The target is a bacteriocin immunity protein from Lacticaseibacillus, a kind of protein that protects bacteria from antimicrobial peptides. The site in question spans a helical surface and neighbouring loops, including the tail of the chain, and mixes hydrophobic, polar and positively charged side chains.

Target sequence: MKRKESVLSQLPALIADPTTTGPELEILKHAEERRQKGNNEEGIAYEIRTGLQPLAIGQKLSPKVVDFLTQVASQYLGMGNRGNIIF

The starting binder is a nanobody of 123 residues: EVQLVESGGGLVQPGGSLRLSCAASGFIFSIFPMSWVRQAPGKGLEWVATISTLGDETDYVDSVQGRFTISRDNAKKSLYLQMNSLRAEDTAVYYCARIDLGPGPGSYYFDKRGQGTLVTVSS

Folding the sequences together gives this model.
């Protein structure tokens, strides 16, 4: 039975998209390699966000990658869970 | 430079209302979930509310549920807390906090926080 797909399933489409820049591609391709190896998806999400942070600060992220990062945060930060907040 | 600046605190009577604001700069606001946390006099930090990146999911500590509303305006890079039916126990410094994933499973942390805005609820 099909289930709701992980946000990370968008990685191949982002990698193929002509608007994705070279610096973005380096990080996204590594993340997709990890996903194909069956690595833990929360760890991959962490890698994506930390790797793209320098580009985000400089406002050098393409619009589709910004949207993707928004979705990654929505899926992997437990909004229905009170969570253990680390101060 | 990442900055979060809270405003809107003040002195209010029990049963009153205040609206807190947080202005963000130096980062792409829309890719971070955001929270309000507070610190009552002589106490530790308490999480108050969280809002998702799109604003479509919210969560609150039990003591404020139904009285406080967290919201955001991504175009204005702003976070808000509407506080109604205020009580003396709501007296605290309120901080705007940015959230990101932690390195461990199922955890997240506040990686930036503002200087806070004081809310005093007193007769």
């Amino acid at each position: 039975m099909k289930r709701k797909e992980s946000v990370l399933s968008q990685l191949p489409a982002l990698i193929a998209d002509p608007t994705t820049t070279g610096p973005e591609l380096e990080i996204l391709k590594h993340a997709e390699e990890r996903r194909q190896k069956g690595n833990n998806e929360e760890g991959i999400a962490y890698e994506i966000r930390t790797g793209l942070q320098p580009l985000a600060i400089g406002q050098k992220l393409s619009p589709k990658v910004v949207d993707f990062l928004t979705q990654v945060a929505s899926q992997y930060l437990g909004m229905g869970n009170r969570g253990n907040i680390i101060f | 430079e990442v900055q979060l600046v809270e405003s809107g605190g003040g002195l209010v009577q029990p049963g009153g209302s205040l609206r807190l604001s947080c202005a963000a700069s130096g980062f792409i606001f829309s890719i971070f979930p955001m929270s309000w946390v507070r610190q009552a006099p002589g106490k530790g930090l308490e999480w108050v509310a969280t809002i998702s990146t799109l604003g479509d999911e919210t969560d609150y500590v039990d003591s404020v549920q139904g009285r406080f509303t967290i919201s955001r305006d991504n175009a204005k890079k702003s976070l808000y807390l509407q506080m109604n039916s205020l009580r003396a126990e709501d007296t605290a410094v309120y901080y705007c906090a940015r959230i990101d994933l932690g390195p461990g499973p199922g955890s997240y942390y506040f990686d930036k926080r503002g200087q806070g805005t004081l809310v005093t609820v007193s007769s």

Residues are numbered sequentially along each chain, without an antibody numbering scheme, and CDR1, CDR2 and CDR3 are the nanobody's binding loops. All structures and binding effects here are computed and would need confirming by experiment. Each variant is made from, and compared with, the best design so far.

## Variant 1: Pro33Glu

In the Pro33Glu variant, recognition of the target is predicted to be poorer. The CDR1 proline rests against the target's Leu77, while the glutamate version yields no reliable model of the complex. Trading a rigid, nonpolar ring for a flexible acid may be costly in this version of the interface, and the starting design stays.

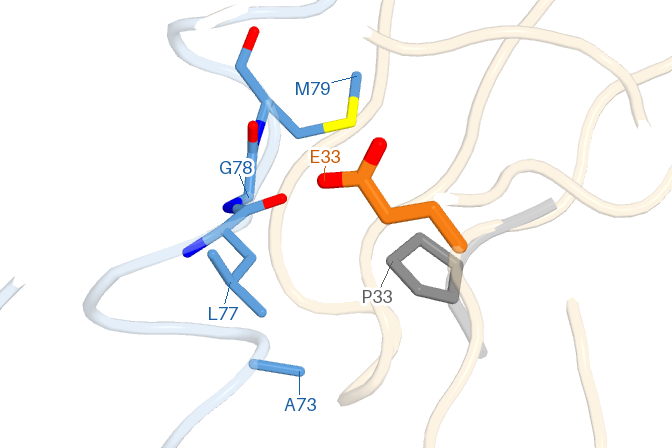
Pro33Glu, with the old side chain in gray, the new one in orange, and target residues Ala73, Leu77, Gly78 and Met79 in blue. These views use one predicted model apiece and draw its polar contacts as dashes; the discussion ignores those that don't recur across predictions.

## Variant 2: Asp59Gly

The Asp59Gly variant is predicted to bind less avidly than the starting design. Asp59, in CDR2, forms a salt bridge with the target's Arg82. Glycine removes the charge and loosens the backbone, either of which could explain why the binder can no longer be placed with confidence. Aspartate stays.

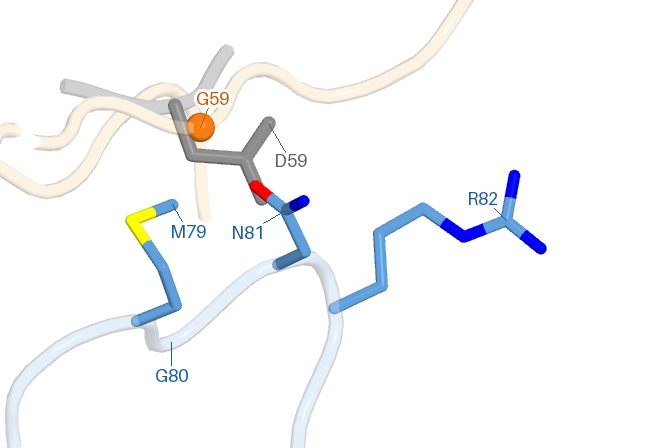
Asp59Gly beside target residues Met79, Gly80, Asn81 and Arg82.

## Variant 3: Phe32His

With Phe32His, the binder is expected to bind less tightly. This CDR1 phenylalanine only grazes the target's Arg49 and Gln53, and the more polar histidine gives no dependable bound structure. Such light contacts do little to explain the loss, but phenylalanine is retained.

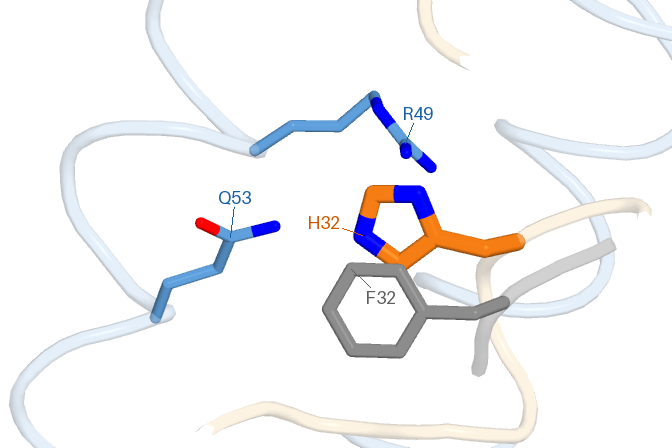
Phe32His with target residues Arg49 and Gln53.

## Variant 4: Thr53Gln and Asp100Trp

Once Thr53Gln and Asp100Trp are introduced, binding is expected to decrease. Thr53 in CDR2 brushes the target's Thr70, Ala73 and Ser74, while Asp100 in CDR3 forms a salt bridge with its Arg49. Both replacements add bulk, and tryptophan also removes the charge. With no trustworthy model and two changes at once, the cause stays open, and neither is kept.

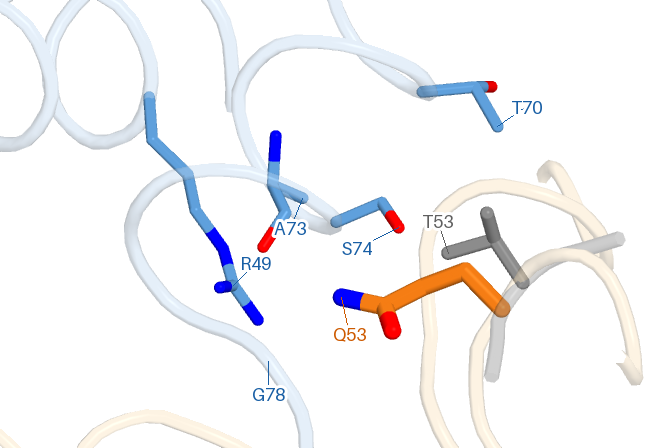
Thr53Gln with target residues including Thr70, Ala73 and Ser74.

## Variant 5: Ile31Val

Under Ile31Val, interaction with the target is predicted to be strongly favoured. In CDR1, isoleucine touches the target's Leu69 and makes a backbone hydrogen bond to its Arg49. Valine, one carbon smaller, nestles against Val66, Leu69 and Thr70 of a target helix.

The smaller side chain seems to let the whole loop settle differently. The binder's Phe27 now reaches target Ile57, its Phe32 meets target Ala56, and its Ile28 forms a backbone-to-backbone hydrogen bond with that alanine. The gain comes even though binder Asp100 loses its salt bridge and binder Leu101 leaves target Ala45 and Tyr76. This becomes the best design so far.

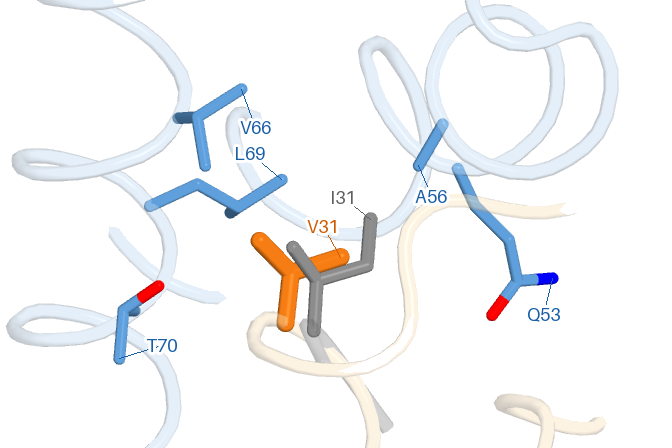
Ile31Val among target residues Gln53, Ala56, Val66, Leu69 and Thr70.

## Variant 6: Asp100Leu

The Asp100Leu variant's computed affinity is lower than that of the best design so far. Both side chains lie against the target's Gln53. Binder Tyr108 gains contact with target Gly78, but CDR1 loses its backbone bond to target Ala56 and packing against target Gln53 and Ile57. Leucine finds no new partner here, which may leave those losses uncompensated, and the variant is set aside.

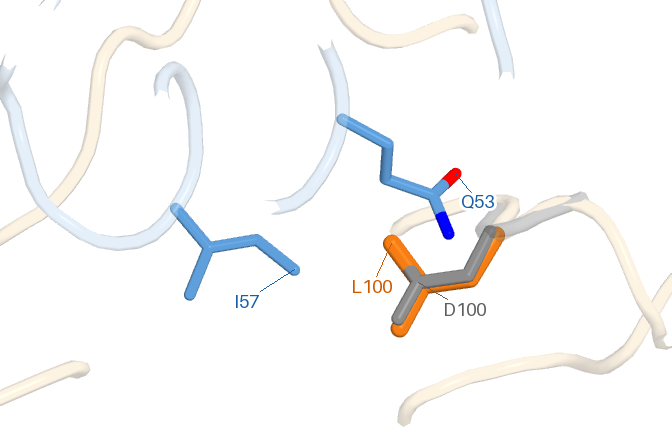
Asp100Leu with target residues Gln53 and Ile57.

## Variant 7: Asp56Thr and Ile99Val

In the variant with Asp56Thr and Ile99Val, predicted recognition is far poorer. Asp56 in CDR2 hydrogen-bonds to the target's Ser74, whereas Ile99 in CDR3 has no consistent target partner. No convincing complex emerges after the change. A disturbed hydrogen bond or altered support for CDR3 could be responsible, and the pair is dropped.

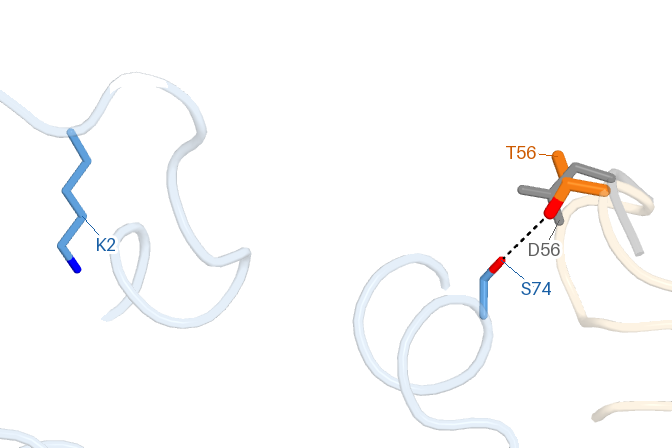
Asp56Thr with target residues Lys2 and Ser74.

## Variant 8: Val31Leu

The Val31Leu variant is predicted to bind far less avidly. Valine fits against the target's Val66, Leu69 and Thr70, but with leucine the binder's placement becomes uncertain. Leucine and isoleucine are both hydrophobic and both larger than valine, so size appears to matter here. Valine stays.

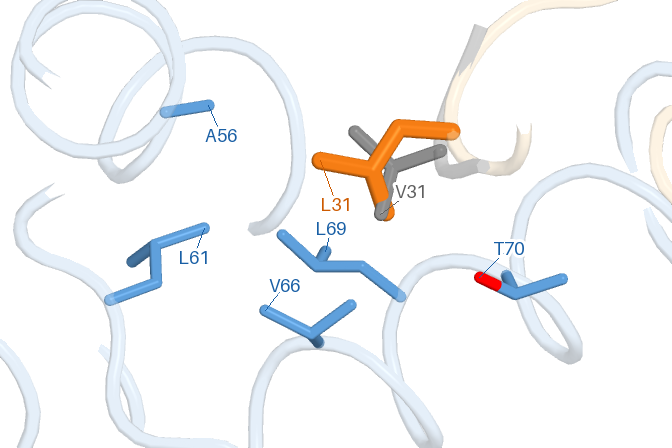
Val31Leu among target residues Ala56, Leu61, Val66, Leu69 and Thr70.

## Variant 9: Pro33Glu, Asp56Thr and Asp100Leu

With Pro33Glu, Asp56Thr and Asp100Leu together, the binder is expected to bind more tightly. Where proline only skims the target's Arg49 and Met79, Glu33 forms a salt bridge with that arginine. Leu100 keeps the contact with target Gln53 and adds hydrophobic packing against target Ile57, while Thr56 gives up the hydrogen bond to target Ser74. CDR1 loses the same contacts as in variant 6, but its Gly26 gains a backbone hydrogen bond to target Gln59.

All three are carried forward, although each has appeared in a losing variant. One possibility is that Arg49, released by binder Asp100 after Ile31Val, is now free to pair with glutamate. No single replacement can be given the credit.

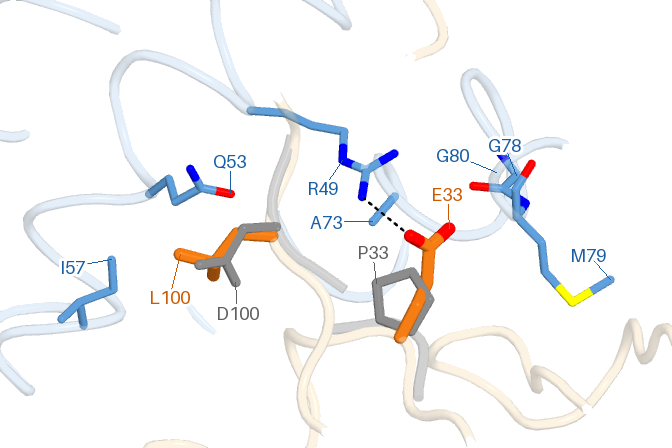
Pro33Glu and Asp100Leu with target residues including Arg49, Gln53, Ile57 and Met79.

## Variant 10: Phe32Tyr and Thr56Gln

Once Phe32Tyr and Thr56Gln are made, binding is expected to fall sharply. Phenylalanine lies against the target's Ala56 and Ile57, but tyrosine keeps only Ala56. Binder Val31 also loses target Val66, and binder Leu100 loses target Gln53 and Ile57. A hydrogen bond from Gln56 to target Ser74 and packing of binder Leu101 against target Tyr46 apparently cannot compensate. Neither replacement is kept.

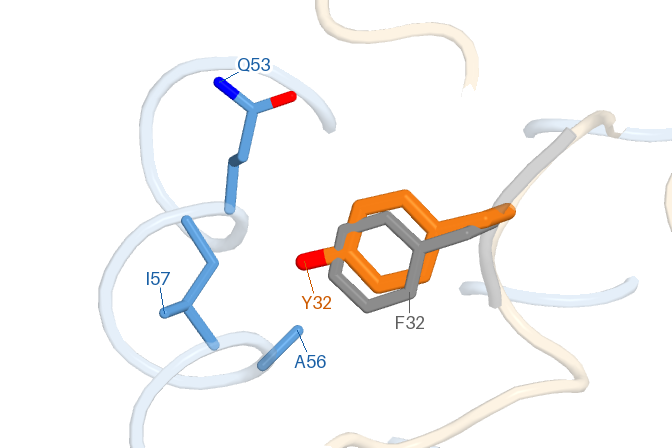
Phe32Tyr with target residues Gln53, Ala56 and Ile57.

## Variant 11: Tyr109Val

The Tyr109Val variant's modelled affinity is about the same. Either side chain at this CDR3 position sits against the target's Ile86, suggesting that the contact does not require an aromatic ring. With no clear gain, tyrosine stays.

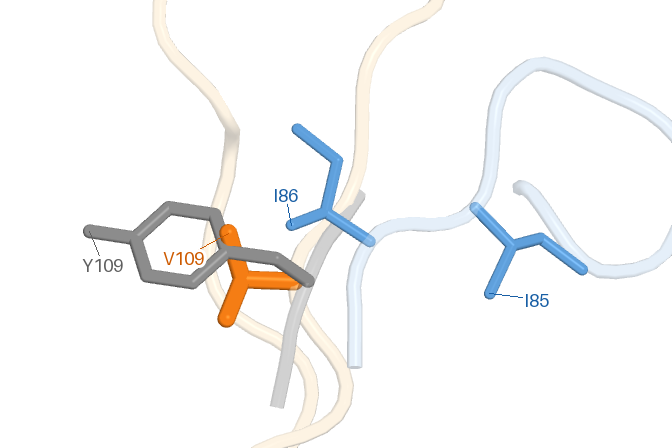
Tyr109Val beside target residues Ile85 and Ile86.

## Variant 12: Ser52Asn

In the Ser52Asn variant, recognition is predicted to be better. The CDR2 serine hardly reaches the target's Ser74 and Met79, whereas the longer asparagine rests against the methionine. Binder Glu33 also gains contact with it, and binder Leu101 meets target Tyr46. Fuller packing around Met79 plausibly explains the gain, and the replacement is carried forward.

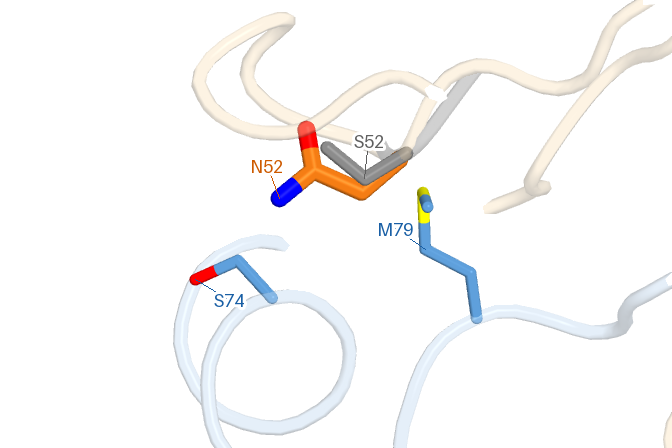
Ser52Asn with target residues Ser74 and Met79.

## Variant 13: Phe27Met and Glu57Asp

The variant with Phe27Met and Glu57Asp is predicted to bind more avidly. In CDR1, phenylalanine grazes the target's Ile57 and Gln59, and methionine only the latter. In CDR2, the shorter acid still lies against target Met79. Binder Gly102 loses a backbone hydrogen bond to target Tyr46, so the contacts do not explain the improvement. Both replacements are kept.

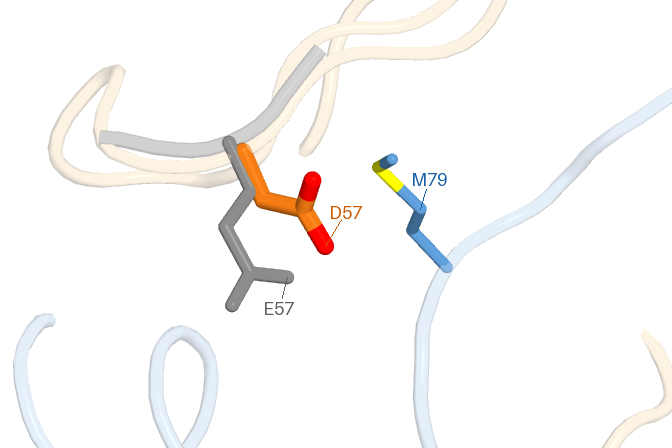
Glu57Asp beside target residue Met79.

## Variant 14: Leu54Ile and Thr58Ile

With Leu54Ile and Thr58Ile in CDR2, the binder is expected to bind less tightly. Leu54 covers the target's Thr70 and Ser74, while isoleucine, branching nearer the backbone, keeps only Ser74. Position 58 loses its faint contact with target Met79.

Binder Phe110 gains a backbone bond to target Ile86, but binder Glu33 and Thr50 lose hydrogen bonds to the backbone of target Gly80, and binder Trp47 leaves target Asn81. A looser hold on this target loop may be the cost, and the pair is dropped.

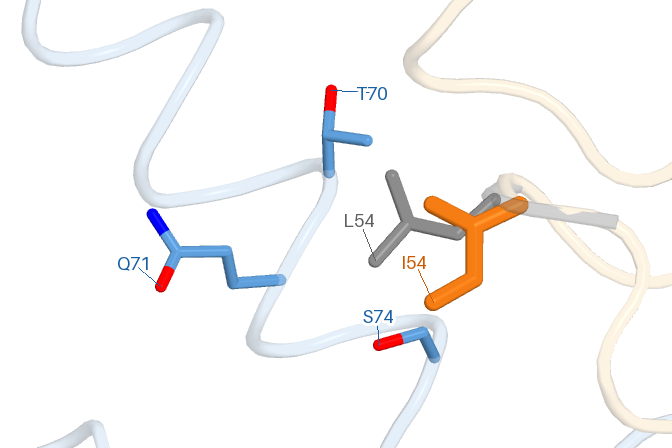
Leu54Ile with target residues Thr70, Gln71 and Ser74.

## Variant 15: Glu33Phe and Leu100Asp

Once Glu33Phe and Leu100Asp are introduced, binding is expected to decrease greatly. Phenylalanine contacts the target's Ala73, Leu77 and Met79, but cannot reproduce glutamate's salt bridge to Arg49 or hydrogen bond to Gly80. Asp100 hydrogen-bonds to target Gln53 and gives up Ile57. New contacts elsewhere, including a salt bridge from binder Asp59 to target Arg82, seem insufficient to offset these losses. Neither replacement is kept.

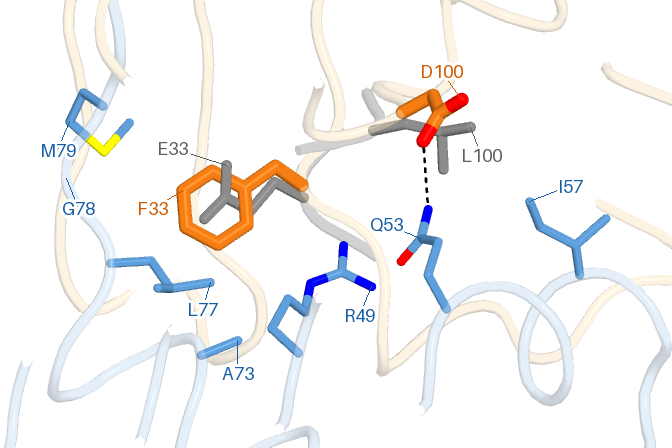
Glu33Phe and Leu100Asp with target residues including Arg49, Gln53, Ile57, Leu77 and Met79.

## Variant 16: Arg98Tyr

Under Arg98Tyr, the interaction is predicted to be disfavoured. This CDR3 arginine just brushes the target's Ile57, and tyrosine makes no lasting contact, so the effect is probably indirect. CDR1 gains contacts with target Ala56 and Ile57, but loses hydrogen bonds to target Gln59 and Gly80, and binder Trp47 parts from target Phe87. Arginine stays.

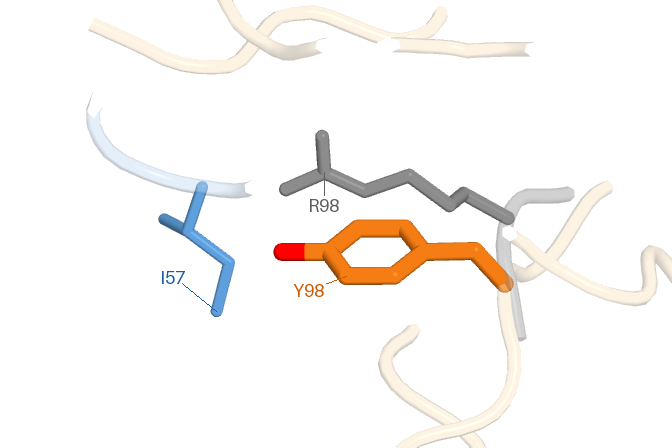
Arg98Tyr with target residue Ile57.

## Variant 17: Val31Phe

The Val31Phe variant's computed affinity is much lower. The ring keeps the target's Leu69 and reaches its Ala56 and Leu61, but loses Val66. Although binder Gly102 regains its bond to target Tyr46, the binder's Ile28, Ser30 and Glu33 lose contacts with target Leu61, Thr70 and Met79, respectively. The bulky ring probably displaces its CDR1 neighbours, and valine is retained.

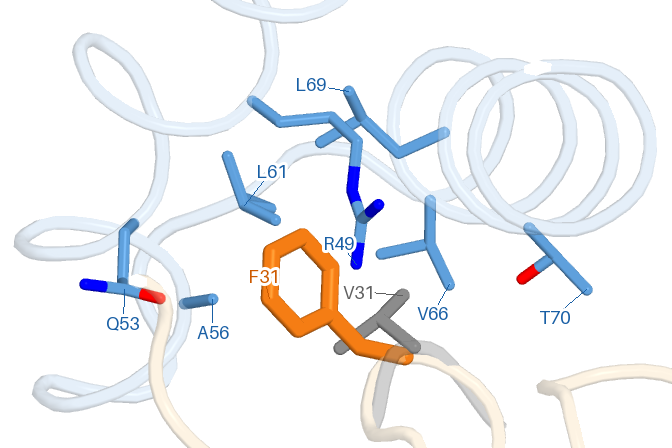
Val31Phe among target residues including Ala56, Leu61, Val66, Leu69 and Thr70.

## Variant 18: Met27Phe and Glu33Tyr

In the variant with Met27Phe and Glu33Tyr, predicted recognition is poorer. Position 27 makes only glancing contacts either way. Tyr33 lies against the target's Arg49, Ala73 and Met79 and hydrogen-bonds to the Ala73 backbone, but the salt bridge to Arg49 disappears, as do the bonds from binder positions 33 and 50 to target Gly80. Binder Asp59 again pairs with target Arg82. The resemblance to variant 15 suggests that a ring is a poor substitute for this glutamate, though neither variant isolates the change. The pair is dropped.

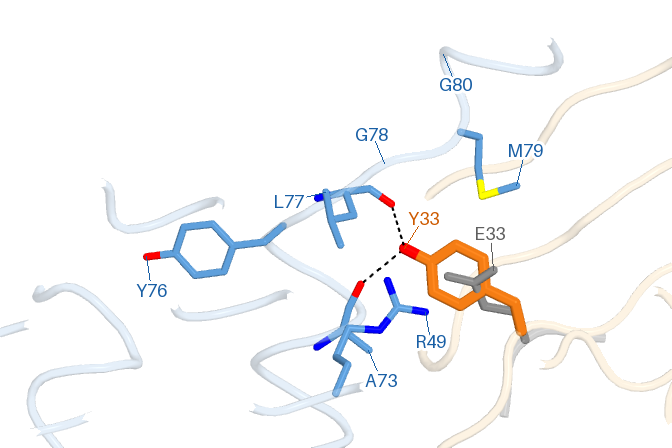
Glu33Tyr with target residues including Arg49, Ala73, Met79 and Gly80.

## The best design overall

The best design is variant 13, which carries Phe27Met, Ile31Val, Pro33Glu, Ser52Asn, Asp56Thr, Glu57Asp and Asp100Leu. It is predicted to bind far better than the starting nanobody, and its interface is modelled with confidence.

Final sequence: EVQLVESGGGLVQPGGSLRLSCAASGMIFSVFEMSWVRQAPGKGLEWVATINTLGTDTDYVDSVQGRFTISRDNAKKSLYLQMNSLRAEDTAVYYCARILLGPGPGSYYFDKRGQGTLVTVSS

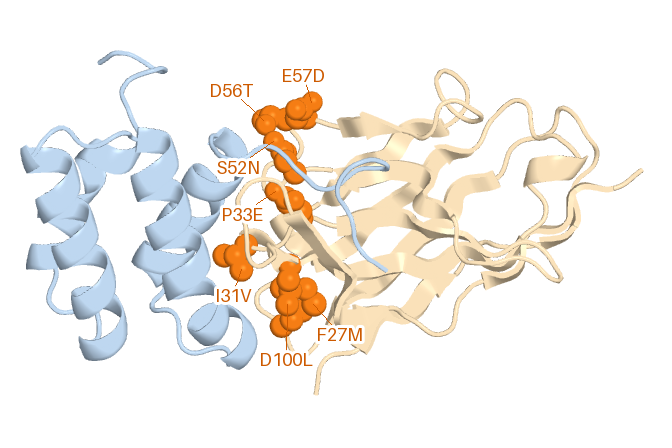
The whole final complex, with the target in pale blue, the binder in pale orange, and side chains that differ from the start as orange spheres.

## What this target wants from a binder

On the target's helices, the predictions favour hydrophobic side chains of closely matched size. The clearest case is binder position 31, where valine fits against target Val66 and Leu69 and outperforms isoleucine, leucine and phenylalanine. Nearby, binder Phe32 covers target Ala56 and Ile57, and binder Leu100 covers target Gln53 and Ile57, though that leucine succeeds only in combination.

At binder position 33, once the accompanying replacements are present, the predictions favour glutamate, which pairs with target Arg49 and bonds to the backbone of target Gly80. They also favour asparagine over serine at position 52, beside target Met79. The target's tail is held by residues present from the start: the binder's hydrophobic Leu45, Trp47, Tyr108 and Phe110 gather around target Ile85 and Phe87, while its Asp59 and Asp62 meet target Asn81 and Arg82. Binder position 109 accepts either tyrosine or valine.

The predictions argue against extra bulk at binder position 31, glycine at 59 and tyrosine at 98, and more tentatively against polar rings at 32 and aromatic side chains at 33. They also favour judging a replacement in context, since one that loses in one design can belong to an improvement in another.